Side-chain substitutions in a minibinder against Cas2

The site on the bacterial CRISPR-associated endoribonuclease Cas2 posed a problem of mixed chemistry. Its helices presented many arginines, which are charged at the tip but hydrocarbon along the stem, beside phenylalanines and small alanines. A binder had to accommodate positive charge and cover nonpolar surface with the same face.

Target sequence: MTSHHLVLCYDVVDDRARRRLHRALKGFLRPVQKSVFEGPLPGRRLPALEFAVRRHMNPEEDTVRIYRLCVACRAQTALLGLSPRVEGPPLCRVI

Starting sequence of the 86-residue minibinder: SMERIRELLEKFRRMLEAFERGEATAEDVVIVLFEIMDEVEEVGDKELMKIAEKYQAKLLKAMGESPEAFAKAAREFYEEFKKALG

Predicted structure:
């Protein structure tokens, strides 16, 4: 086993810490939005990911969310174009 | 400064040797790498940062592998970075 499909979102207040976290995360996952990384990661690498996140965040003012998507959930994820507008079409196709 | 970078690289070497003796963790070694990268960022040396970014990814990946694989990657970083540092 086995890769997990992860979505990692962060809200890091300090600009330098945010750049350093972003830089470290590129070794684990793919940047898909400004503060969002996504991709497969073997379970054995999760401790190193958490270590890197903890090293670059201040838990009193920053947050990081890590979601694991199962195959079914991943298949239902909508990818909407370059427009950032909130439009809630059903998640049944890639745009 | 470059002087601080040289000091941190020596700290990295000592920490790697401690890791190889079982007296330090892979996390301890990677923390020193992060310190080096922070200082390289302050100096603005693009060649050194490129090397450090390559090995950041390799070392973080190797943490999930064997201690031997980690030490090998860390030694490669040290040698390549030291050569580029002059």
């Amino acid at each position: 086993m086995t890769s997990h499909h992860l979505v990692l979102c962060y809200d890091v207040v300090d600009d330098r810490a945010r750049r350093r976290l972003h830089r470290a995360l590129k070794g684990f996952l793919r940047p898909v939005q400004k503060s969002v990384f996504e991709g497969p990661l073997p379970g054995r690498r999760l401790p190193a990911l958490e270590f890197a996140v903890r090293r670059h965040m201040n838990p009193e003012e920053d947050t990081v969310r890590i979601y694991r998507l199962c195959v079914a959930c991943r298949a239902q994820t909508a990818l909407l174009g370059l427009s950032p507008r909130v439009e809630g079409p059903p998640l049944c196709r890639v745009i | 400064s470059m002087e601080r970078i040289r000091e941190l690289l020596e700290k990295f070497r000592r920490m790697l040797e401690a890791f190889e003796r079982g007296e330090a963790t892979a996390e301890d070694v990677v923390i020193v790498l992060f310190e080096i990268m922070d200082e390289v960022e302050e100096v603005g040396d693009k060649e050194l940062m490129k090397i450090a970014e390559k090995y950041q990814a390799k070392l973080l990946k190797a943490m999930g592998e064997s201690p031997e694989a980690f030490a090998k990657a860390a030694r490669e970083f040290y040698e390549e970075f030291k050569k580029a540092l002059g």

All structures and binding outcomes were predictions from modelled interfaces, not measurements. In the starting model, binder helix 2 laid hydrophobic side chains against target Phe51 and directed acidic ones at Arg16, Arg19, Arg20 and Arg23. Helix 3 covered target residues including Ala24, Phe28 and Arg45. Each variant was compared with the parent sequence, meaning the best design up to that point. All substitutions were in the binder.

The first variant, p.Phe34Tyr, added a hydroxyl to a helix 2 ring that packed against target Phe51, Arg55 and His56. Predicted affinity decreased sharply relative to the parent sequence. No reliable bound arrangement emerged, possibly because the ring's surroundings could not accommodate a polar tip.

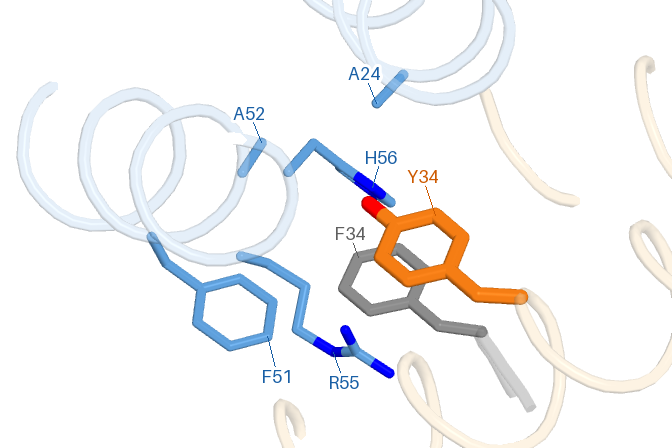
Position 34 in p.Phe34Tyr, with the old side chain in gray, the new one in orange and target residues, including Phe51, Arg55 and His56, in blue. Only one of the repeated predictions is pictured each time, with dashes for its possible hydrogen bonds; the text goes by what most predictions agree on, which may be fewer bonds.

The next variant combined p.Phe34Ile with p.Glu41Phe and p.Glu42Asp, further along helix 2. Glu41 had formed salt bridges with target Arg19, Arg20 and Arg23, and Glu42 with Arg16 and Arg20. The combination was a large setback for predicted binding. The binder shifted, placing Ile34 against target Phe28 and Phe51. Asp42 kept its salt bridges, whereas Phe41 could only pack against the arginines. Binder Glu27 and Val30 left Phe51, and Asp38 exchanged its bridge to Arg20 for one to Arg55. New contacts from Glu35 to Arg55 and Asp38 to His56 apparently did not compensate, although no single substitution could be blamed.

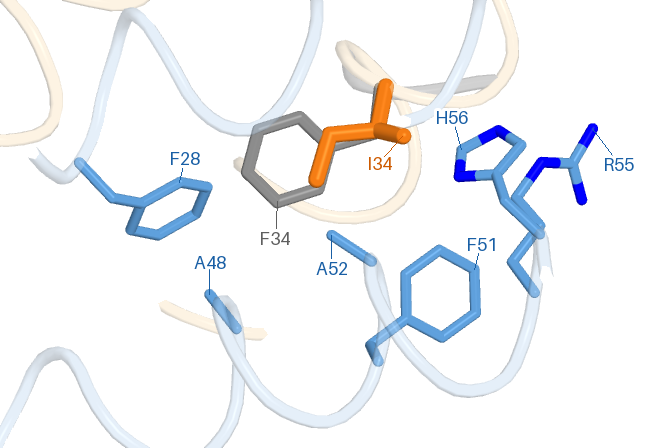
The p.Phe34Ile substitution near target Phe28, Phe51, Arg55 and His56, with the old binder laid onto the new pose.

The substitution p.Asp38Asn neutralized a helix 2 residue that packed on target Arg20 and formed salt bridges with Arg20 and Arg23. The predicted consequence was greatly weakened binding. The model could not place the binder with confidence, suggesting that this parent sequence relied on the charge.

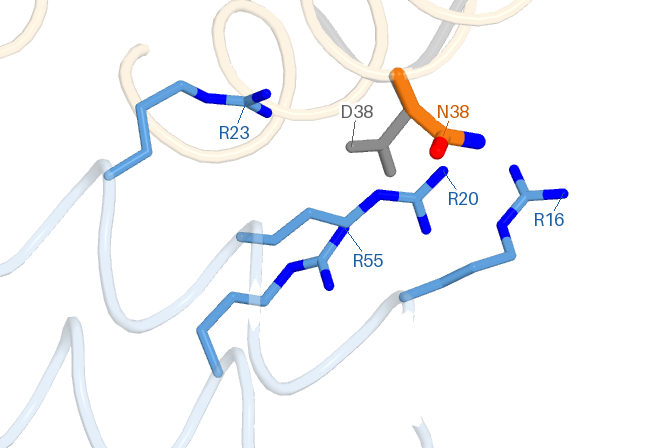
The p.Asp38Asn variant laid onto the earlier pose, with target Arg16, Arg20, Arg23 and Arg55.

Another variant carried p.Phe34Met, p.Asp38Met and p.Ala57Asn, altering the ring against target Phe51, the acid beside Arg20 and Arg23, and a helix 3 alanine that grazed Gly27 and Arg45. Under these substitutions, predicted affinity went down steeply. No dependable pose was found. Losing both a rigid ring and a charge was a plausible cause, but the effects were not separable.

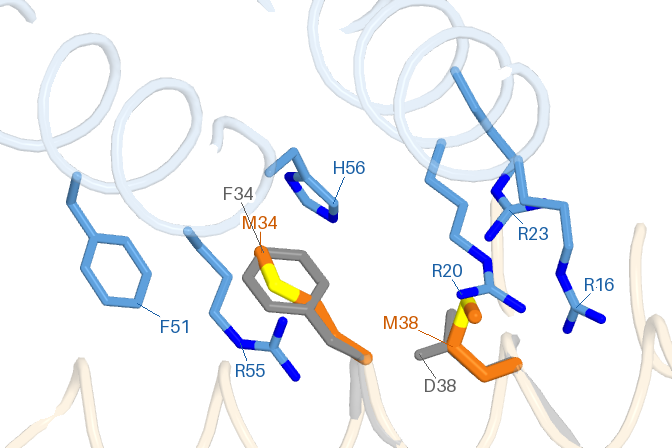
The p.Phe34Met and p.Asp38Met substitutions laid onto the earlier pose, near target Arg20, Arg23, Phe51 and His56.

On its own, p.Glu42Asp shortened the acid that bridged target Arg16 and Arg20. Predicted affinity was approximately maintained. Asp42 paired with Arg16 only, so the link to Arg20 appeared dispensable, perhaps because binder Asp38 and Glu41 also engaged that arginine. The parent sequence was left unchanged.

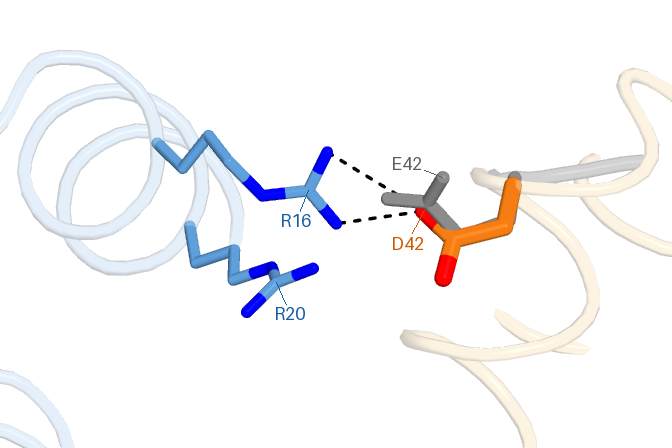
The p.Glu42Asp substitution beside target Arg16 and Arg20.

The following variant joined p.Glu27Lys, at a helix 2 position resting on target Phe51, with p.Asp38Asn and p.Glu42Asp at the acids facing Arg16, Arg20 and Arg23. This set was an improvement for predicted binding and became the parent sequence. Lys27 still packed on Phe51, presumably through its methylene groups. Asn38 packed against Arg20 and hydrogen-bonded to it, Asp42 bridged Arg16, and binder Ile31 gained contact with Arg55. The effect of p.Asp38Asn therefore depended on context, since alone it had been strongly unfavorable. The contacts did not explain this reversal, and p.Glu27Lys was never tested by itself.

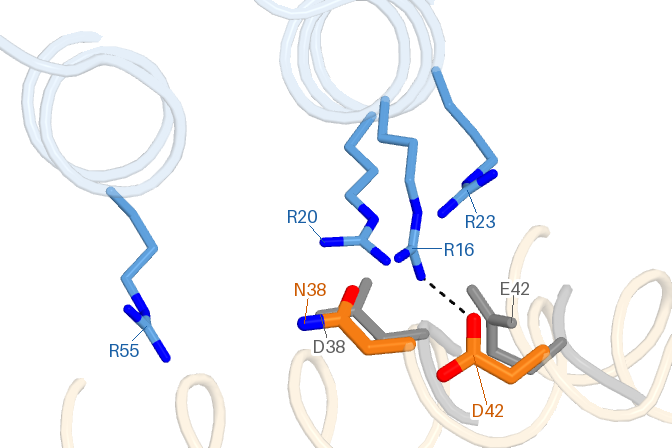
The p.Asp38Asn and p.Glu42Asp substitutions with target Arg16, Arg20, Arg23 and Arg55.

The new parent sequence received p.Phe34Tyr, p.Leu60Gln and p.Ala71Ser. Phe34 still lay against target Phe51, Arg55 and His56, Leu60 in helix 3 packed on Phe28 and Phe51, and Ala71 in helix 4 had no persistent target contact. The modelled consequence was much weaker binding. No credible complex formed, perhaps because both substitutions at the interface brought polar groups to the target's aromatic patch.

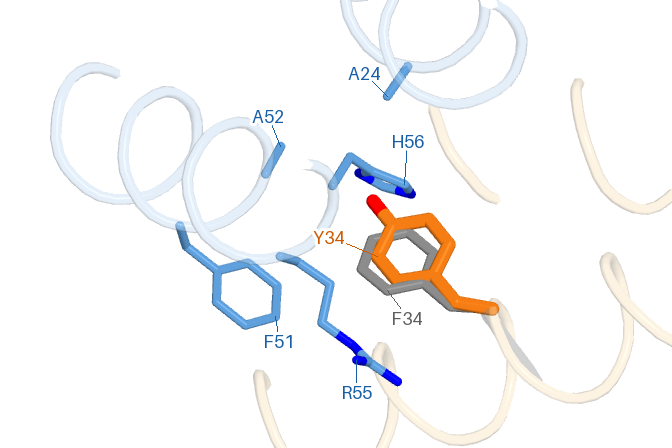
The p.Phe34Tyr substitution laid onto the earlier pose, near target Phe51, Arg55 and His56.

A related variant paired p.Phe34Tyr and p.Leu60Gln, again at the residues covering target Phe51, with p.Thr25Ser in a loop that made no stable contact with Cas2. Predicted affinity went down markedly. The binder's placement was again uncertain, which pointed toward the shared pair more than the loop substitution.

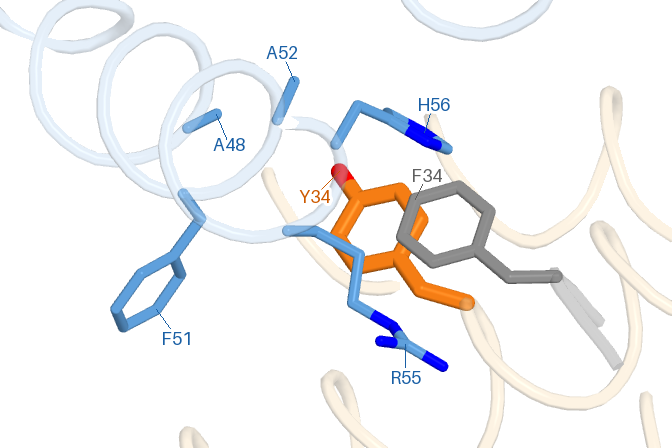
The p.Phe34Tyr substitution with target Ala48, Phe51, Ala52, Arg55 and His56.

The same p.Phe34Tyr and p.Leu60Gln pair was then combined with p.Gly64Ala, at a helix 3 glycine that only brushed target Arg44. Computed affinity decreased greatly against the parent sequence. The model gave no trustworthy pose, and with the aromatic contacts altered at the same time, the effect of the alanine could not be read.

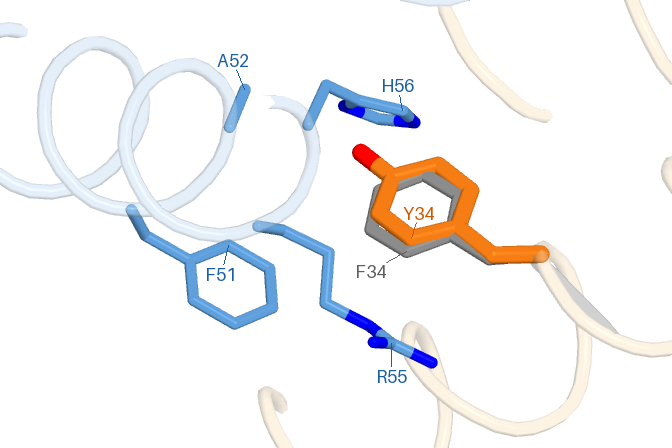
The p.Phe34Tyr substitution laid onto the earlier pose, beside target Phe51, Ala52, Arg55 and His56.

Introduced alone, p.Leu60Gln replaced the leucine against target Phe28 and Phe51 with an amide of similar size. It was a severe setback for predicted binding. No convincing pose remained, probably because an amide gives up hydrogen bonds to water that phenyl rings cannot repay. This substitution could by itself have accounted for the preceding combinations.

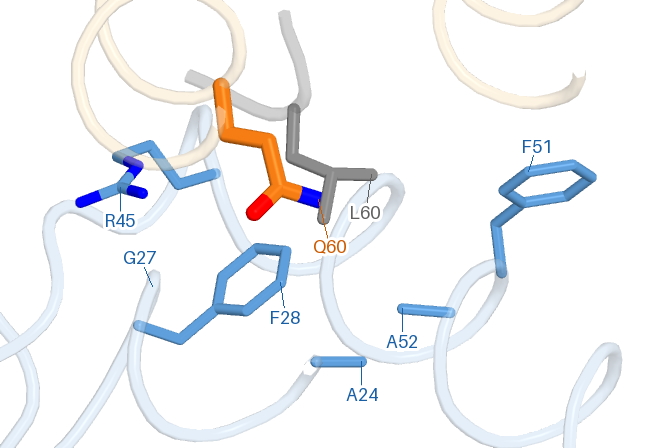
The p.Leu60Gln substitution near target Phe28, Arg45 and Phe51.

The substitution p.Gln56Ile changed a helix 3 glutamine that, in this parent sequence, packed on target Ala24 and hydrogen-bonded to its backbone. The expected consequence was substantially weakened binding. The complex could not be modelled reliably. Isoleucine has no side-chain donor, and its branching near the backbone may have fitted poorly where a slender amide had reached the target.

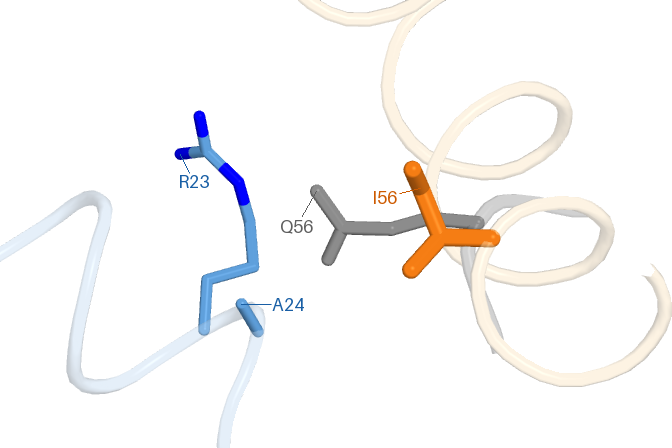
The p.Gln56Ile variant laid onto the earlier pose, with target Arg23 and Ala24.

The next combination was p.Phe34Tyr, p.Glu47Arg and p.Lys61Ala. Besides the ring on target Phe51, it changed two helix 3 residues: Glu47, which had no regular target contact, and Lys61, which packed against Arg45. Predicted affinity went down considerably. No well-defined pose resulted. The tyrosine may have sufficed to cause this, leaving the other substitutions unresolved.

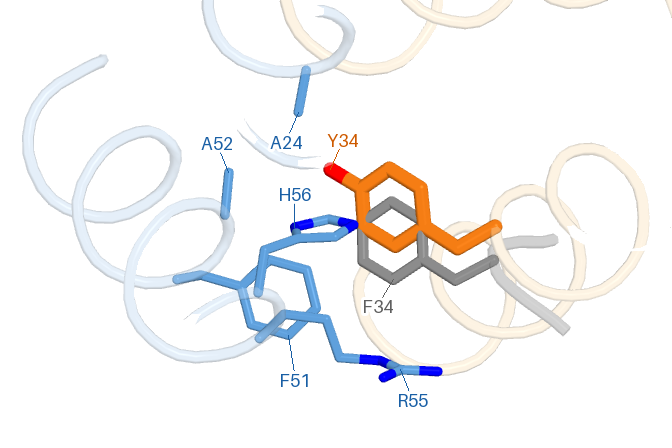
The p.Phe34Tyr substitution among target Ala24, Phe51, Arg55 and His56.

With p.Phe34Asp, a small acid replaced the ring that spanned target Phe51, Arg55 and His56. Predicted affinity decreased sharply. The binder found no secure placement. Although a carboxylate might in principle have paired with Arg55, the position appeared to need broad nonpolar packing more than a complementary charge.

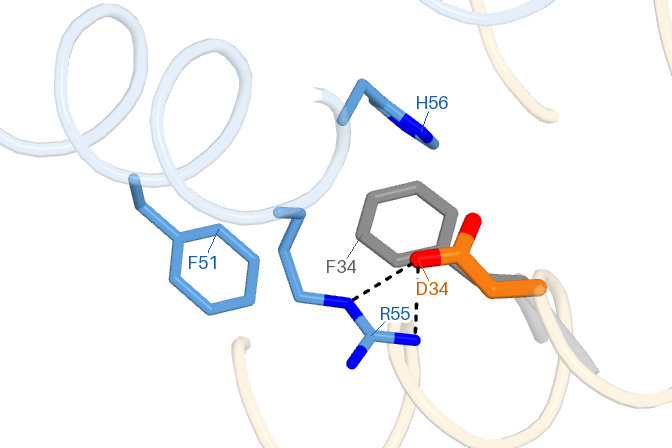
The p.Phe34Asp substitution with target Phe51, Arg55 and His56.

The substitution p.Gln56Lys put a positive charge on the residue that contacted target Ala24 and its backbone. It was a major setback in the binding prediction. No reliable pose was obtained. Lysine is unbranched and can donate hydrogen bonds, so together with the isoleucine result this suggested a need for the neutral amide's particular geometry. Repulsion from nearby target Arg23 may have contributed.

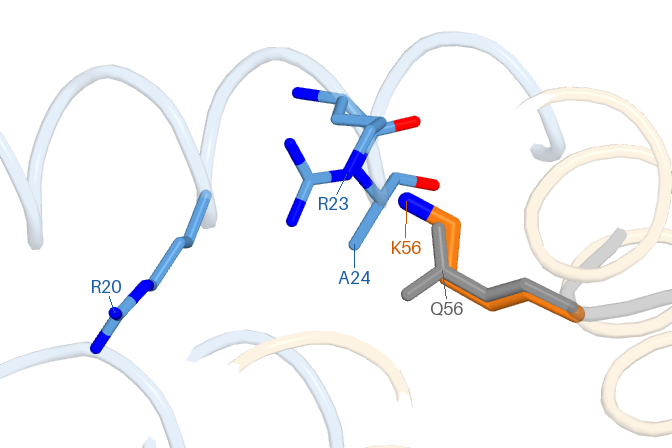
The p.Gln56Lys variant laid onto the earlier pose, with target Arg20, Arg23 and Ala24.

A further variant combined p.Lys27Glu, p.Glu41Lys and p.Gln56Glu. The original residues had respectively packed on target Phe51, bridged Arg19, Arg20 and Arg23, and hydrogen-bonded to Ala24. The computed consequence was far weaker binding. The bound arrangement was indeterminate. Lys41 would have faced a cluster of like charges, and ionized Glu56 could not have donated a hydrogen bond, but neither effect was isolated.

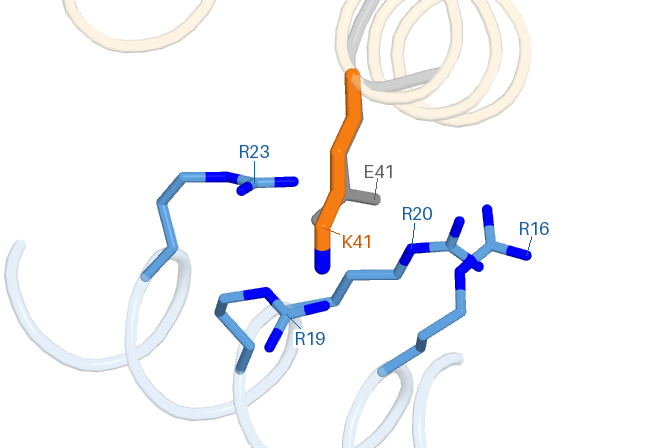
The p.Glu41Lys substitution laid onto the earlier pose, facing target Arg16, Arg19, Arg20 and Arg23.

Tested singly, p.Gly64Ala added a methyl group to the helix 3 position that had scarcely reached target Arg44. Predicted affinity went up, and the variant became the parent sequence. Ala64 packed against both Arg44 and Arg45. The methyl probably filled a small gap beside the arginines, and alanine's greater helix propensity may also have helped. Any such benefit had been hidden when it accompanied p.Phe34Tyr and p.Leu60Gln.

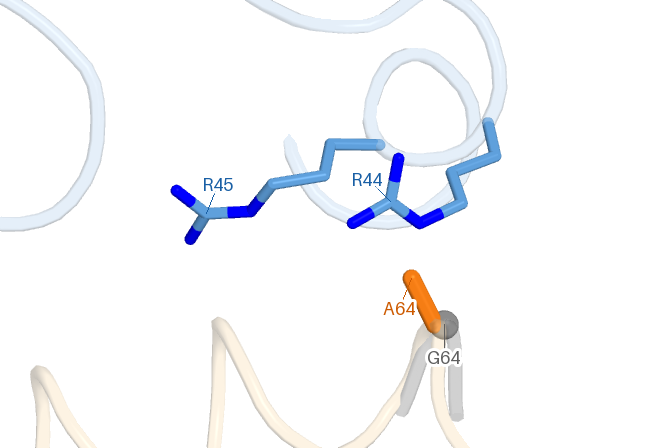
The p.Gly64Ala substitution beside target Arg44 and Arg45.

In this parent sequence, p.Phe34Tyr again modified the ring packed against target Phe51, Arg55 and His56. Predicted affinity decreased greatly. This time a pose was retained and Tyr34 touched the same residues, but binder Met63 lost its contact with Phe51. The hydroxyl may have disturbed neighboring packing or been costly to bury, although the contacts only partly explained so large a loss.

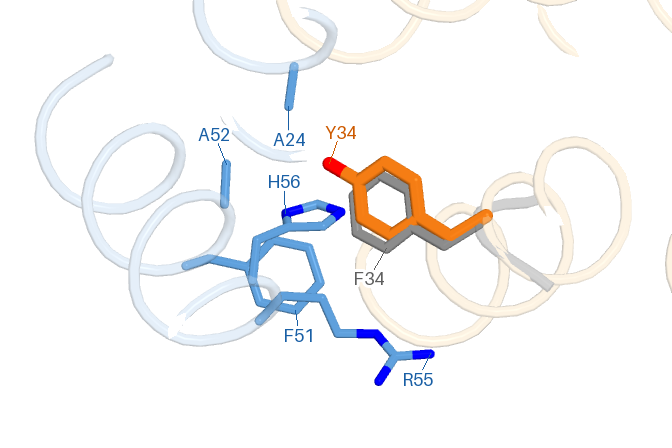
The p.Phe34Tyr substitution with target Phe51, Ala52, Arg55 and His56.

The best design overall carried p.Glu27Lys, p.Asp38Asn, p.Glu42Asp and p.Gly64Ala. Its interface was modelled with confidence, and it was predicted to bind better than the starting design.

Final sequence: SMERIRELLEKFRRMLEAFERGEATAKDVVIVLFEIMNEVEDVGDKELMKIAEKYQAKLLKAMAESPEAFAKAAREFYEEFKKALG

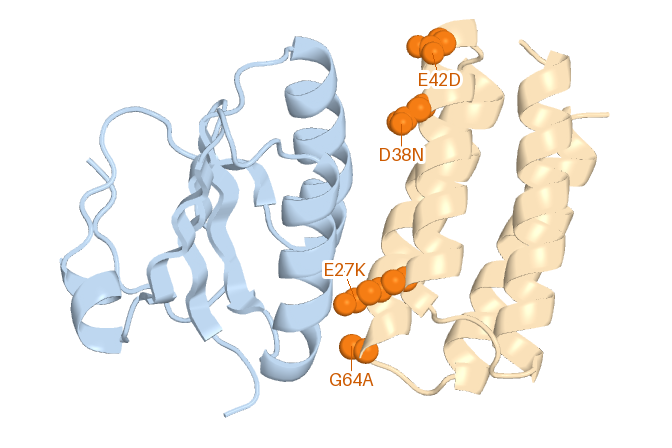
The final complex, with the target in pale blue, the binder in pale orange and side chains that differ from the start as orange spheres.

Taken together, the predictions favored nonpolar cover over target Phe28 and Phe51. Binder Phe34 and Leu60 were central to it, with Val30, Ile31, Met63 and Lys27 also packing on Phe51. Every variant that replaced Phe34 fared much worse, even with tyrosine, as did those with glutamine at position 60. Position 56 favored glutamine against target Ala24 over isoleucine or lysine, and position 64 favored alanine over glycine beside Arg44 and Arg45.

At the arginine cluster, the predictions favored keeping binder Glu41 against target Arg19, Arg20 and Arg23, although its replacements were tested only in combination. Either acid served at position 42 to pair with Arg16, while neutral Asn38 was favored only in the company of Lys27 and Asp42. The changes to avoid, on these predictions, were polar groups on the aromatic patch, replacement of Gln56, and removal of negative charge from the arginine cluster without supporting substitutions.